Student: The target is an NAD-dependent epimerase/dehydratase domain-containing protein: MTVTRTLRRPRILIVGCGDVGLRCVERLRGRARVFALTSQPSRRATLRDAGTLPLVGDLDVRGSLARLAGLAPVVLHLAPPQKAGDDDRRTQALIAALTARRRAPSRPSTGYGAIGRLRSTTTPGSLPPPAIHGGAATGPSRHALSTRPDARAASRRKASAIVPERAFAPACRLPARLRIVYASTTGVYGDCGGARIDETRVVQPATPRARRRVAAERRLRRATARGALAATIARIPGIYAADRLPLARLAKGTPALAQADDVYTSHIHADDLAAILVRLATHGRPSRVIHASDDSELKMGAYFDRVADAFGIARAPRVSRADAERQIDPMLLSFMRESRRLSNRRLKRELRVRLRYPTVDDFLRTLPPRA

The starting minibinder is: MDFLEEIKELIEDLEKNGDDMEEFRKVFKEMKKLLKENGPKLSKEEKKEVKEEFDFFYDLFEKFANKWFGINFD

Backbone model:
């Protein structure tokens, strides 16, 4: 007797598949059919080698996005806004492309409307200022320094044995809405004077790039409220990984602020961020905001000290803010002004996420011993 | 149009060779000077192109700052 096995891997679209996106792809291997949108045709080979189905399209060129409608029921929106204005035209274009109706097949009277029957929204928004990417990787992000998991050891999970989706029950199921996970930033809060905050904190963006992120969040919430899609928002703090530690500045002896003048920066390891984004793709609630943050409550200088100690480098000298204003360029110093500590209680209780690296110290302990 | 090409060359040099703050500071100062000297004469199209070059400068600076801090802030 032949037992028929129906195996469906869910389709997922990643928009802005940089370093964090590629870490999401690795986590989804064997569990999903992953499409990756890129505006750069030269990236197709890299994205294909990572195990995605690359698509060429540009969020700044609306006509290039036609193939996105109906492509996947789940989208990881990891692309930054455009670099200009206070609005996010890229998120606007993405929403329009994802919710555009496709022409129905030429079959009469099937009784079902396409799930993409939602009209394309053509509401013109304010032009946003230049954007900061939400996890978009800098150029040659070399993951060679990061531990690559042994893919063969993971082969214990069979494609058919990964928790299969429920088979469709006959007749009575409503179609699920398109799900989007948006990679936003904790910069939307502005300076909080070092306060511990949760996701109910009112946003107070102080920069054009933070305003563009708020604009993106608002567009996604509006689309969610009118039923066009179901968006969950991840507000992401400082992303670190083995290949982007501040080793060059430590080697040069660049000063950090004295503790009294210093600011709290919240952290997340890039692998944990990828795990959170993937978890939100299946468990995120519509319009929910989640802090994608670890347990660290480090000031910036304390973060530098921990990295210095782990690598056997001298700790940064500490200077008052007044002295730093003479030694550090104002454009760089502006990144050292906003102070906030993030509660991750929603992440742990609602999403039941377990961090691989609960703190920066936990990550640093995994590095090889110093020679 | 010569000044727009000068701005594009400054940005291109910065993209290739920009690895410290002094280079970013010098380029920004020169871009602002060129804009101040030529701004009143710009067409709508030229203003849009200049804005795009400043946006590209800020993109390059953001990548530099992330590397300088060892943390991606967005």
């Amino acid at each position: 007797m032949t037992v028929t096995r129906t195996l469906r891997r869910p389709r997922i679209l990643i928009v802005g598949c940089g370093d964090v996106g590629l870490r999401c792809v690795e986590r989804l291997r064997g569990r999903a059919r992953v499409f990756a949108l890129t505006s750069q045709p030269s990236r197709r080979a890299t994205l294909r080698d990572a195990g995605t189905l690359p698509l060429v399209g540009d969020l700044d060129v609306r006509g290039s996005l036609a193939r996105l409608a109906g492509l996947a029921p789940v989208v990881l929106h990891l692309a930054p806004p455009q670099k200009a204005g206070d609005d996010d035209r890229r998120t606007q274009a993405l929403i329009a492309a994802l919710t555009a109706r496709r022409r129905a097949p030429s079959r009469p009277s099937t009784g079902y409307g396409a799930i993409g029957r939602l009209r394309s929204t053509t509401t013109p928004g304010s032009l946003p200022p230049p954007a900061i990417h939400g996890g978009a990787a800098t150029g040659p992000s070399r993951h060679a320094l990061s531990t690559r998991p042994d893919a063969r050891a993971a082969s214990r999970r069979k494609a058919s044995a990964i928790v299969p989706e429920r088979a469709f029950a006959p007749a009575c199921r409503l179609p699920a809405r398109l799900r989007i996970v948006y990679a936003s930033t904790t910069g939307v809060y502005g300076d909080c004077g070092g306060a511990r905050i949760d996701e109910t904190r009112v946003v107070q963006p102080a920069t054009p790039r933070a305003r563009r992120r708020v604009a993106a969040e608002r567009r996604l919430r509006r689309a969610t409220a009118r039923g066009a899609l179901a968006a969950t928002i991840a507000r992401i703090p400082g992303i670190y990984a083995a290949d982007r530690l501040p080793l060059a500045r430590l080697a040069k002896g660049t000063p950090a602020l004295a503790q009294a003048d210093d600011v709290y920066t919240s952290h997340i390891h890039a692998d944990d961020l990828a795990a959170i984004l993937v978890r939100l793709a299946t468990h995120g609630r519509p319009s929910r905001v989640i802090h994608a943050s670890d347990d660290s409550e480090l000031k910036m200088g304390a973060y530098f000290d921990r990295v210095a100690d782990a690598f056997g480098i001298a700790r940064a000298p500490r200077v008052s803010r007044a002295d730093a204003e003479r030694q550090i360029d104002p454009m760089l110093l502006s990144f050292m002004r906003e102070s906030r500590r993030l509660s991750n209680r929603r992440l742990k209780r609602e999403l039941r996420v377990r961090l691989r690296y609960p703190t920066v110290d936990d990550f640093l302990r995994t590095l090889p011993p110093r020679a | 149009m010569d000044f727009l090409e000068e701005i594009k060359e400054l940005i291109e040099d910065l993209e290739k060779n920009g690895d410290d703050m002094e280079e970013f500071r010098k380029v920004f100062k020169e871009m602002k000077k060129l804009l101040k000297e030529n701004g009143p004469k710009l067409s709508k199209e030229e203003k849009k192109e200049v804005k795009e070059e400043f946006d590209f400068f800020y993109d390059l600076f953001e990548k530099f700052a992330n590397k300088w801090f060892g943390i991606n802030f967005d």

Tutor: All structures and effects discussed here are computed, with no experimental test behind them.

Student: Is F69N worth making in the binder?

Tutor: Probably, yes; a gain in binding is predicted. Binder Phe69 packs against target Met300, Leu332, Phe335 and Met336. Asn69 keeps Met300 and hydrogen-bonds to target Arg249, so a small polar group seems to suit this spot. The binder also shifts, forming salt bridges to target Lys83 and Arg212 while losing some packing on Leu332. The mutant becomes the reference.

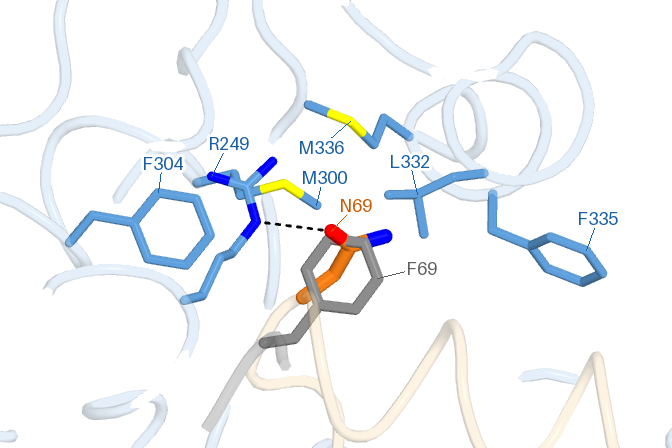
F69N near target Arg249, Met300 and Phe335, with the old side chain gray, the new one orange and target residues blue. These views use one predicted model apiece and draw its polar contacts as dashes; the description keeps to bonds found in a majority of the models.

Student: Is the binder worse after F57L, D59T and I71M?

Tutor: No, it is predicted to bind better. Leu57 gives up contact with target Met331. Thr59 trades aspartate's salt bridges for hydrogen bonds to target Arg212 and the Lys83 backbone. In the binder's tail, Met71 keeps target Thr265 and exchanges Met300 for Gly238 and His267. All three carry forward, with no way to divide the credit.

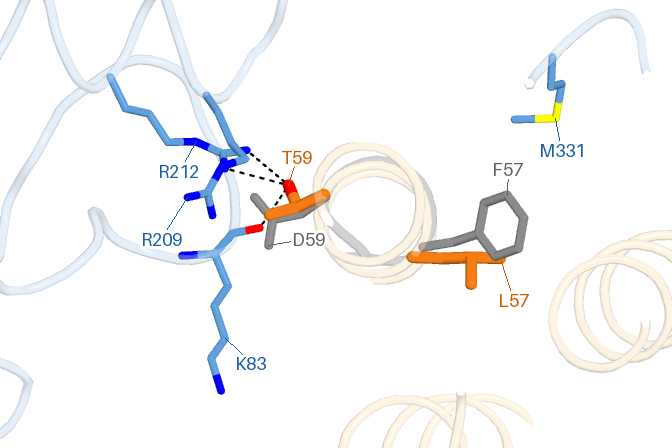
D59T and F57L with target Lys83, Arg209, Arg212 and Met331.

Student: Does the F56Q, F61L, E62K mutant bind more tightly or more loosely?

Tutor: Far more loosely, by prediction, with no reliable placement on the target. In the reference, Phe56 rests on target Lys83, Phe61 covers Met331, Leu332 and Phe335, and Glu62 hydrogen-bonds to Thr207 and the Arg209 backbone. Losing aromatic surface or putting lysine beside arginine could each hurt.

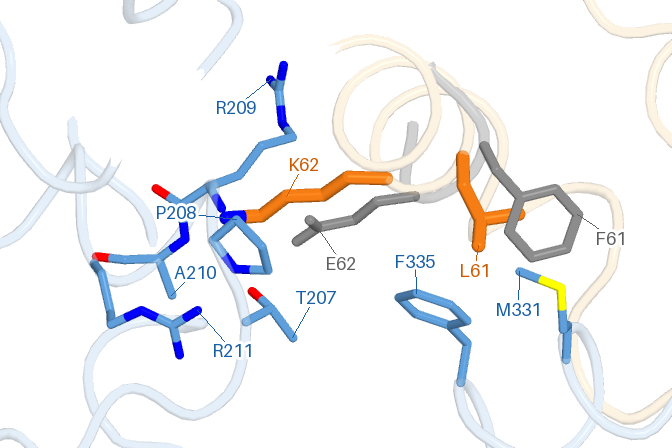
E62K and F61L overlaid on the reference pose, near target Thr207, Arg209, Met331 and Phe335.

Student: Claim: the F28L, M71T, N72L mutant and the reference bind about equally. True or false?

Tutor: False; modelled binding is much worse, and the pose is uncertain. Binder Phe28 ordinarily touches target Met331, while Asn72 hydrogen-bonds to Arg244 and pairs backbones with Ile239. Leucine cannot form side-chain hydrogen bonds, and threonine lacks Met71's reach, so the tail may lose its hold.

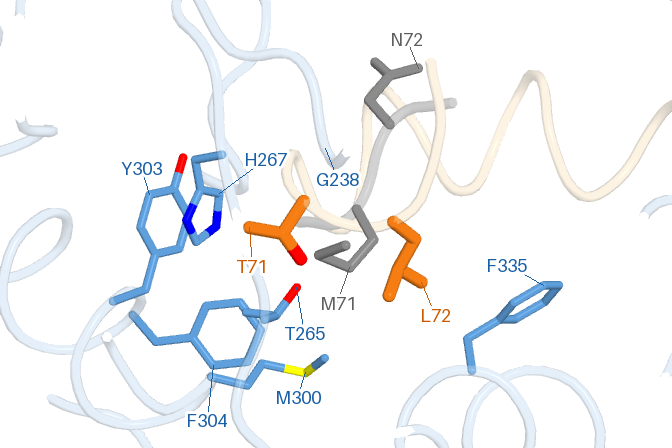
M71T and N72L near target Gly238, Thr265 and His267.

Student: F56L, F61Y and F73L: keep, cut or indifferent?

Tutor: Cut; predicted binding worsens sharply. Leu56 only grazes target Lys83, and Leu73 only brushes Pro237, where the phenylalanines pack properly. Tyr61 retains target Met331 but loses Leu332 and Phe335, and the binder shifts. Its hydroxyl may suit that hydrophobic patch poorly, though the leucines could share the blame.

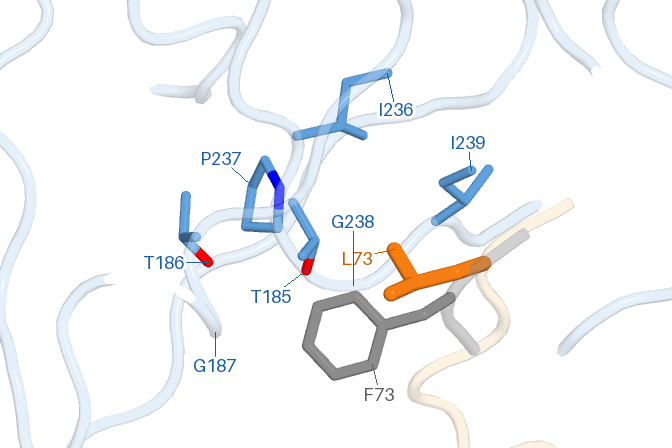
F73L near target Thr185, Ile236 and Pro237.

Student: Any binding benefit from E6Q?

Tutor: No benefit or harm is predicted. Neither residue makes lasting target contact from this spot in the binder's first helix, so the reference stays.

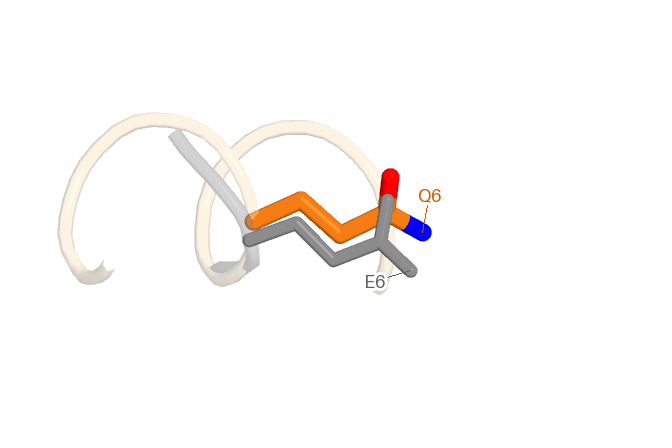
E6Q, with no target residue close enough to draw.

Student: Is K63F worth it?

Tutor: Not for binding; no change is expected. Binder Lys63 hardly meets target Arg209. Phe63 packs against it, but binder Thr59 stops doing so, perhaps cancelling the gain. Lys63 stays.

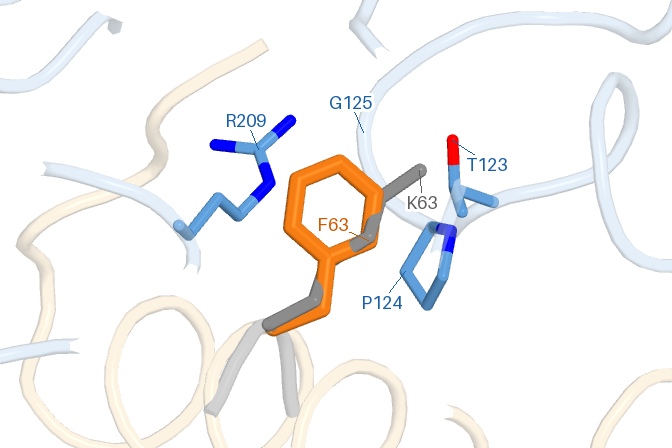
K63F near target Pro124 and Arg209.

Student: Is the binder worse after E15Y, F56M and M71A?

Tutor: Yes, far worse in the prediction, which finds no dependable pose. Tyrosine cannot reproduce Glu15's salt bridge to target Lys83, and methionine replaces the ring resting on that lysine. Ala71 is probably too short to span target Gly238, Thr265 and His267.

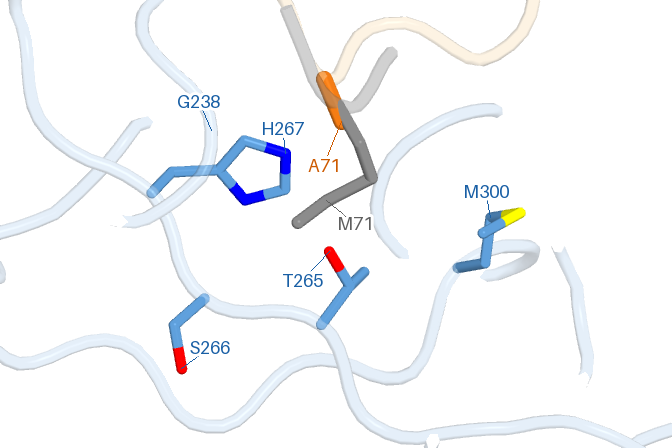
M71A near target Gly238, Thr265 and His267.

Student: Tighter or looser with Y58F, E62Q and K63R?

Tutor: Much looser, as modelled, without a trustworthy pose. Binder Tyr58, which lies against target Pro208, Met331 and Phe335, loses its hydroxyl. Gln62 removes a negative charge near target Arg209, while position 63 stays positive. Charge may matter even when shape is preserved.

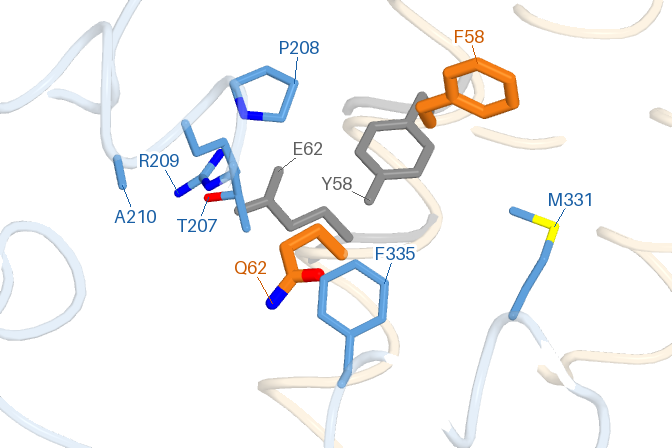
E62Q and Y58F overlaid on the reference pose, near target Thr207, Pro208, Arg209 and Phe335.

Student: Claim: F28W, E62R and G70A leave binding about the same. True or false?

Tutor: False; a steep fall is predicted, and no clear pose emerges. Trp28 adds bulk by target Met331, and Arg62 would put like charge beside target Arg209. Ala70 may restrict the tail where Gly70's backbone hydrogen-bonds to target His267. Any of these could be responsible.

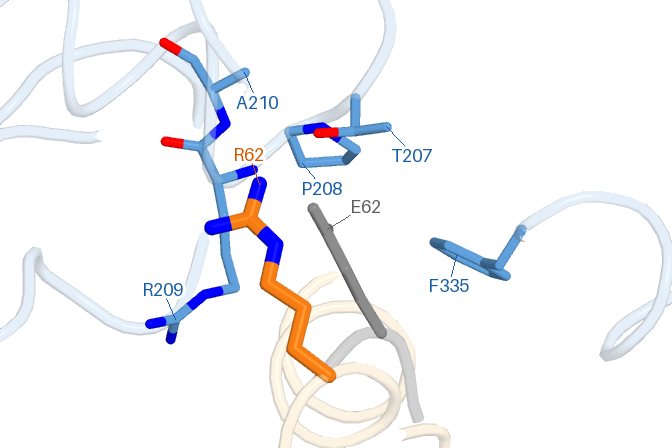
E62R overlaid on the reference pose, near target Thr207, Arg209 and Phe335.

Student: Your call on M21I, F56I and K63E?

Tutor: Keep; predicted binding improves, making this the reference. Ile21 and Ile56 preserve contacts with target Asp329 and Lys83, respectively, and binder Leu60 now reaches Lys83 too. Glu63 forms a salt bridge with target Arg209, although Glu62's hydrogen bond to that residue and Asn72's to Arg244 disappear. The charge reversal plausibly helps, but is not isolated.

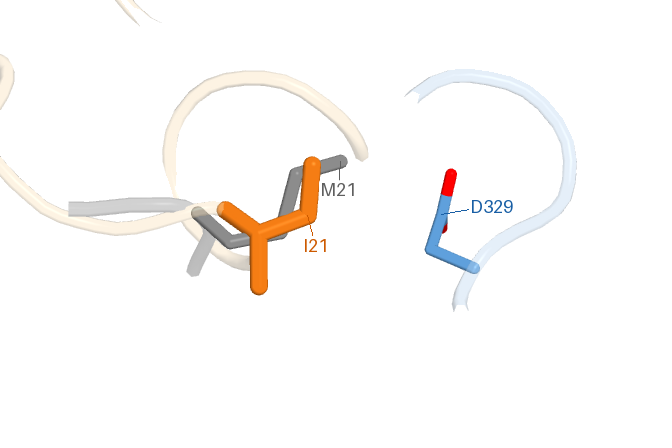
M21I beside target Asp329.

Student: Any benefit from Y58D, E62M and D74I?

Tutor: None; together they are a large predicted liability. Asp58 abandons target Pro208, and Met62 loses the hydrogen bond to Thr207. Ile74 finds target Val20 and Ala183 but forfeits aspartate's salt bridge to Arg244. Binder Glu63 also leaves Arg209. The added packing apparently cannot cover these losses.

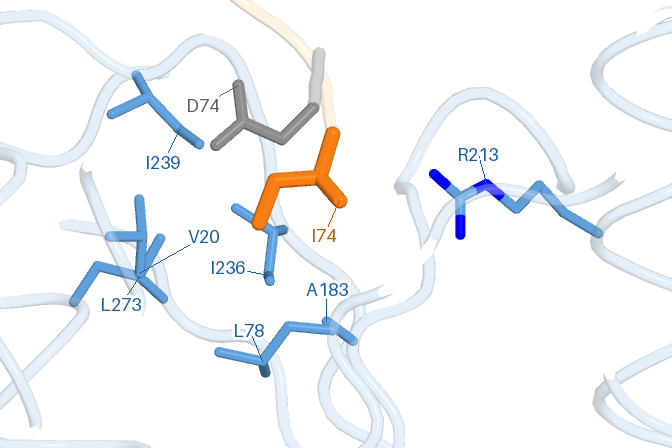
D74I near target Val20, Ala183, Arg213 and Ile239.

Student: Are E62M, N72S and D74I worth trying?

Tutor: Probably not; binding is predicted to drop heavily. Met62 touches target Thr207 without hydrogen-bonding. Ser72 keeps the backbone pairing with target Ile239 and hydrogen-bonds to Arg244, but the salt bridges from positions 63 and 74 vanish. Stripping acids from this arginine-rich surface is a likely cause.

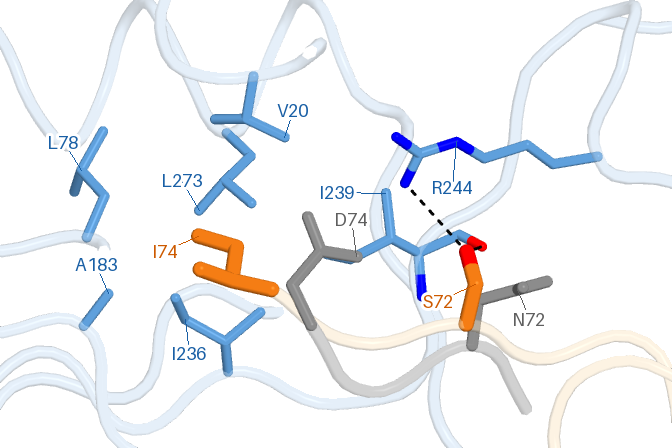
D74I and N72S near target Val20, Ile239 and Arg244.

Student: Is the binder worse after L10I?

Tutor: No, it is expected to bind about the same. Both side chains stay off the target in the binder's first helix, and Leu10 is retained.

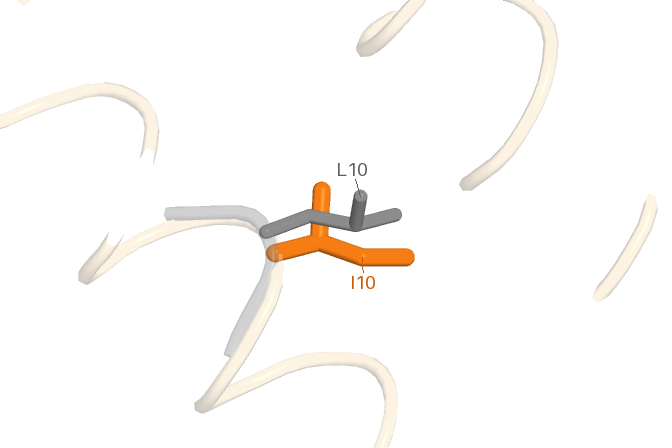
L10I, with no target residue near enough to show.

Student: Tighter or looser with L35M, E62M and N72S?

Tutor: Far looser, the predictions say. Binder position 35 has no stable target contact either way, and Ser72 still pairs with target Ile239. Met62 again loses the Thr207 hydrogen bond, and binder Asp74 now approaches target Asp19, a like charge. Since Asp74 is retained here, suspicion falls on E62M, though it never appears alone.

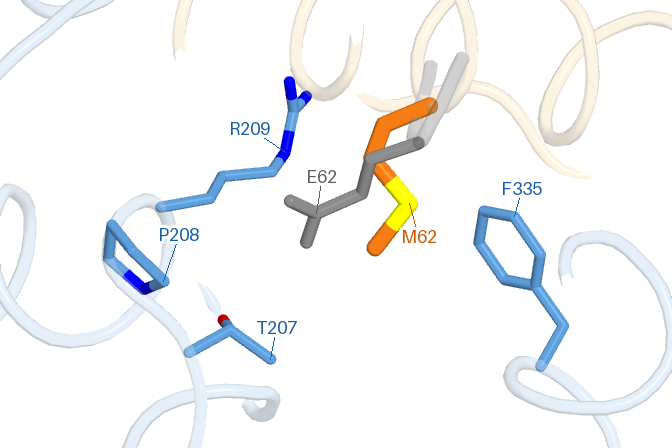
E62M near target Thr207, Arg209 and Phe335.

Student: Which design comes out best?

Tutor: The one carrying M21I, F56I, F57L, D59T, K63E, F69N and I71M, with a confidently modelled interface and far better predicted binding than the start: MDFLEEIKELIEDLEKNGDDIEEFRKVFKEMKKLLKENGPKLSKEEKKEVKEEFDILYTLFEEFANKWNGMNFD

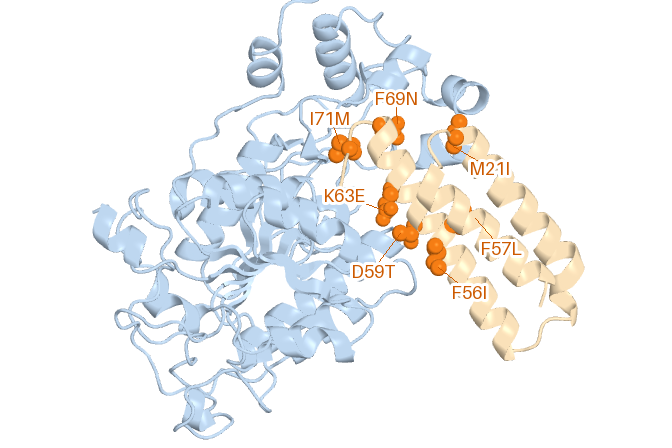
The final complex, with the target pale blue, the binder pale orange and substituted side chains as orange spheres.

Student: So what does this target want?

Tutor: The predictions favor a third helix that combines hydrophobic packing with polar partners for the target's basic residues. Binder Phe61 covers target Met331, Leu332 and Phe335, while Tyr58 packs on Pro208. Glu62 and Glu63 meet target Thr207 and Arg209, and Glu15, Ile56 and Thr59 gather around Lys83. At binder position 69, asparagine beside target Arg249 is preferred to phenylalanine, the only gain traced to a single substitution.

In the tail, they favor a long side chain like Met71 against target His267, backbone pairing from Asn72 to Ile239, Phe73 on Pro237, and an acidic Asp74 for Arg244. They argue against replacing Glu62 or Phe61, shortening Met71, or swapping acids for hydrophobic residues, though each warning rests on combined substitutions. Conservative changes at binder positions 6 and 10 make little predicted difference.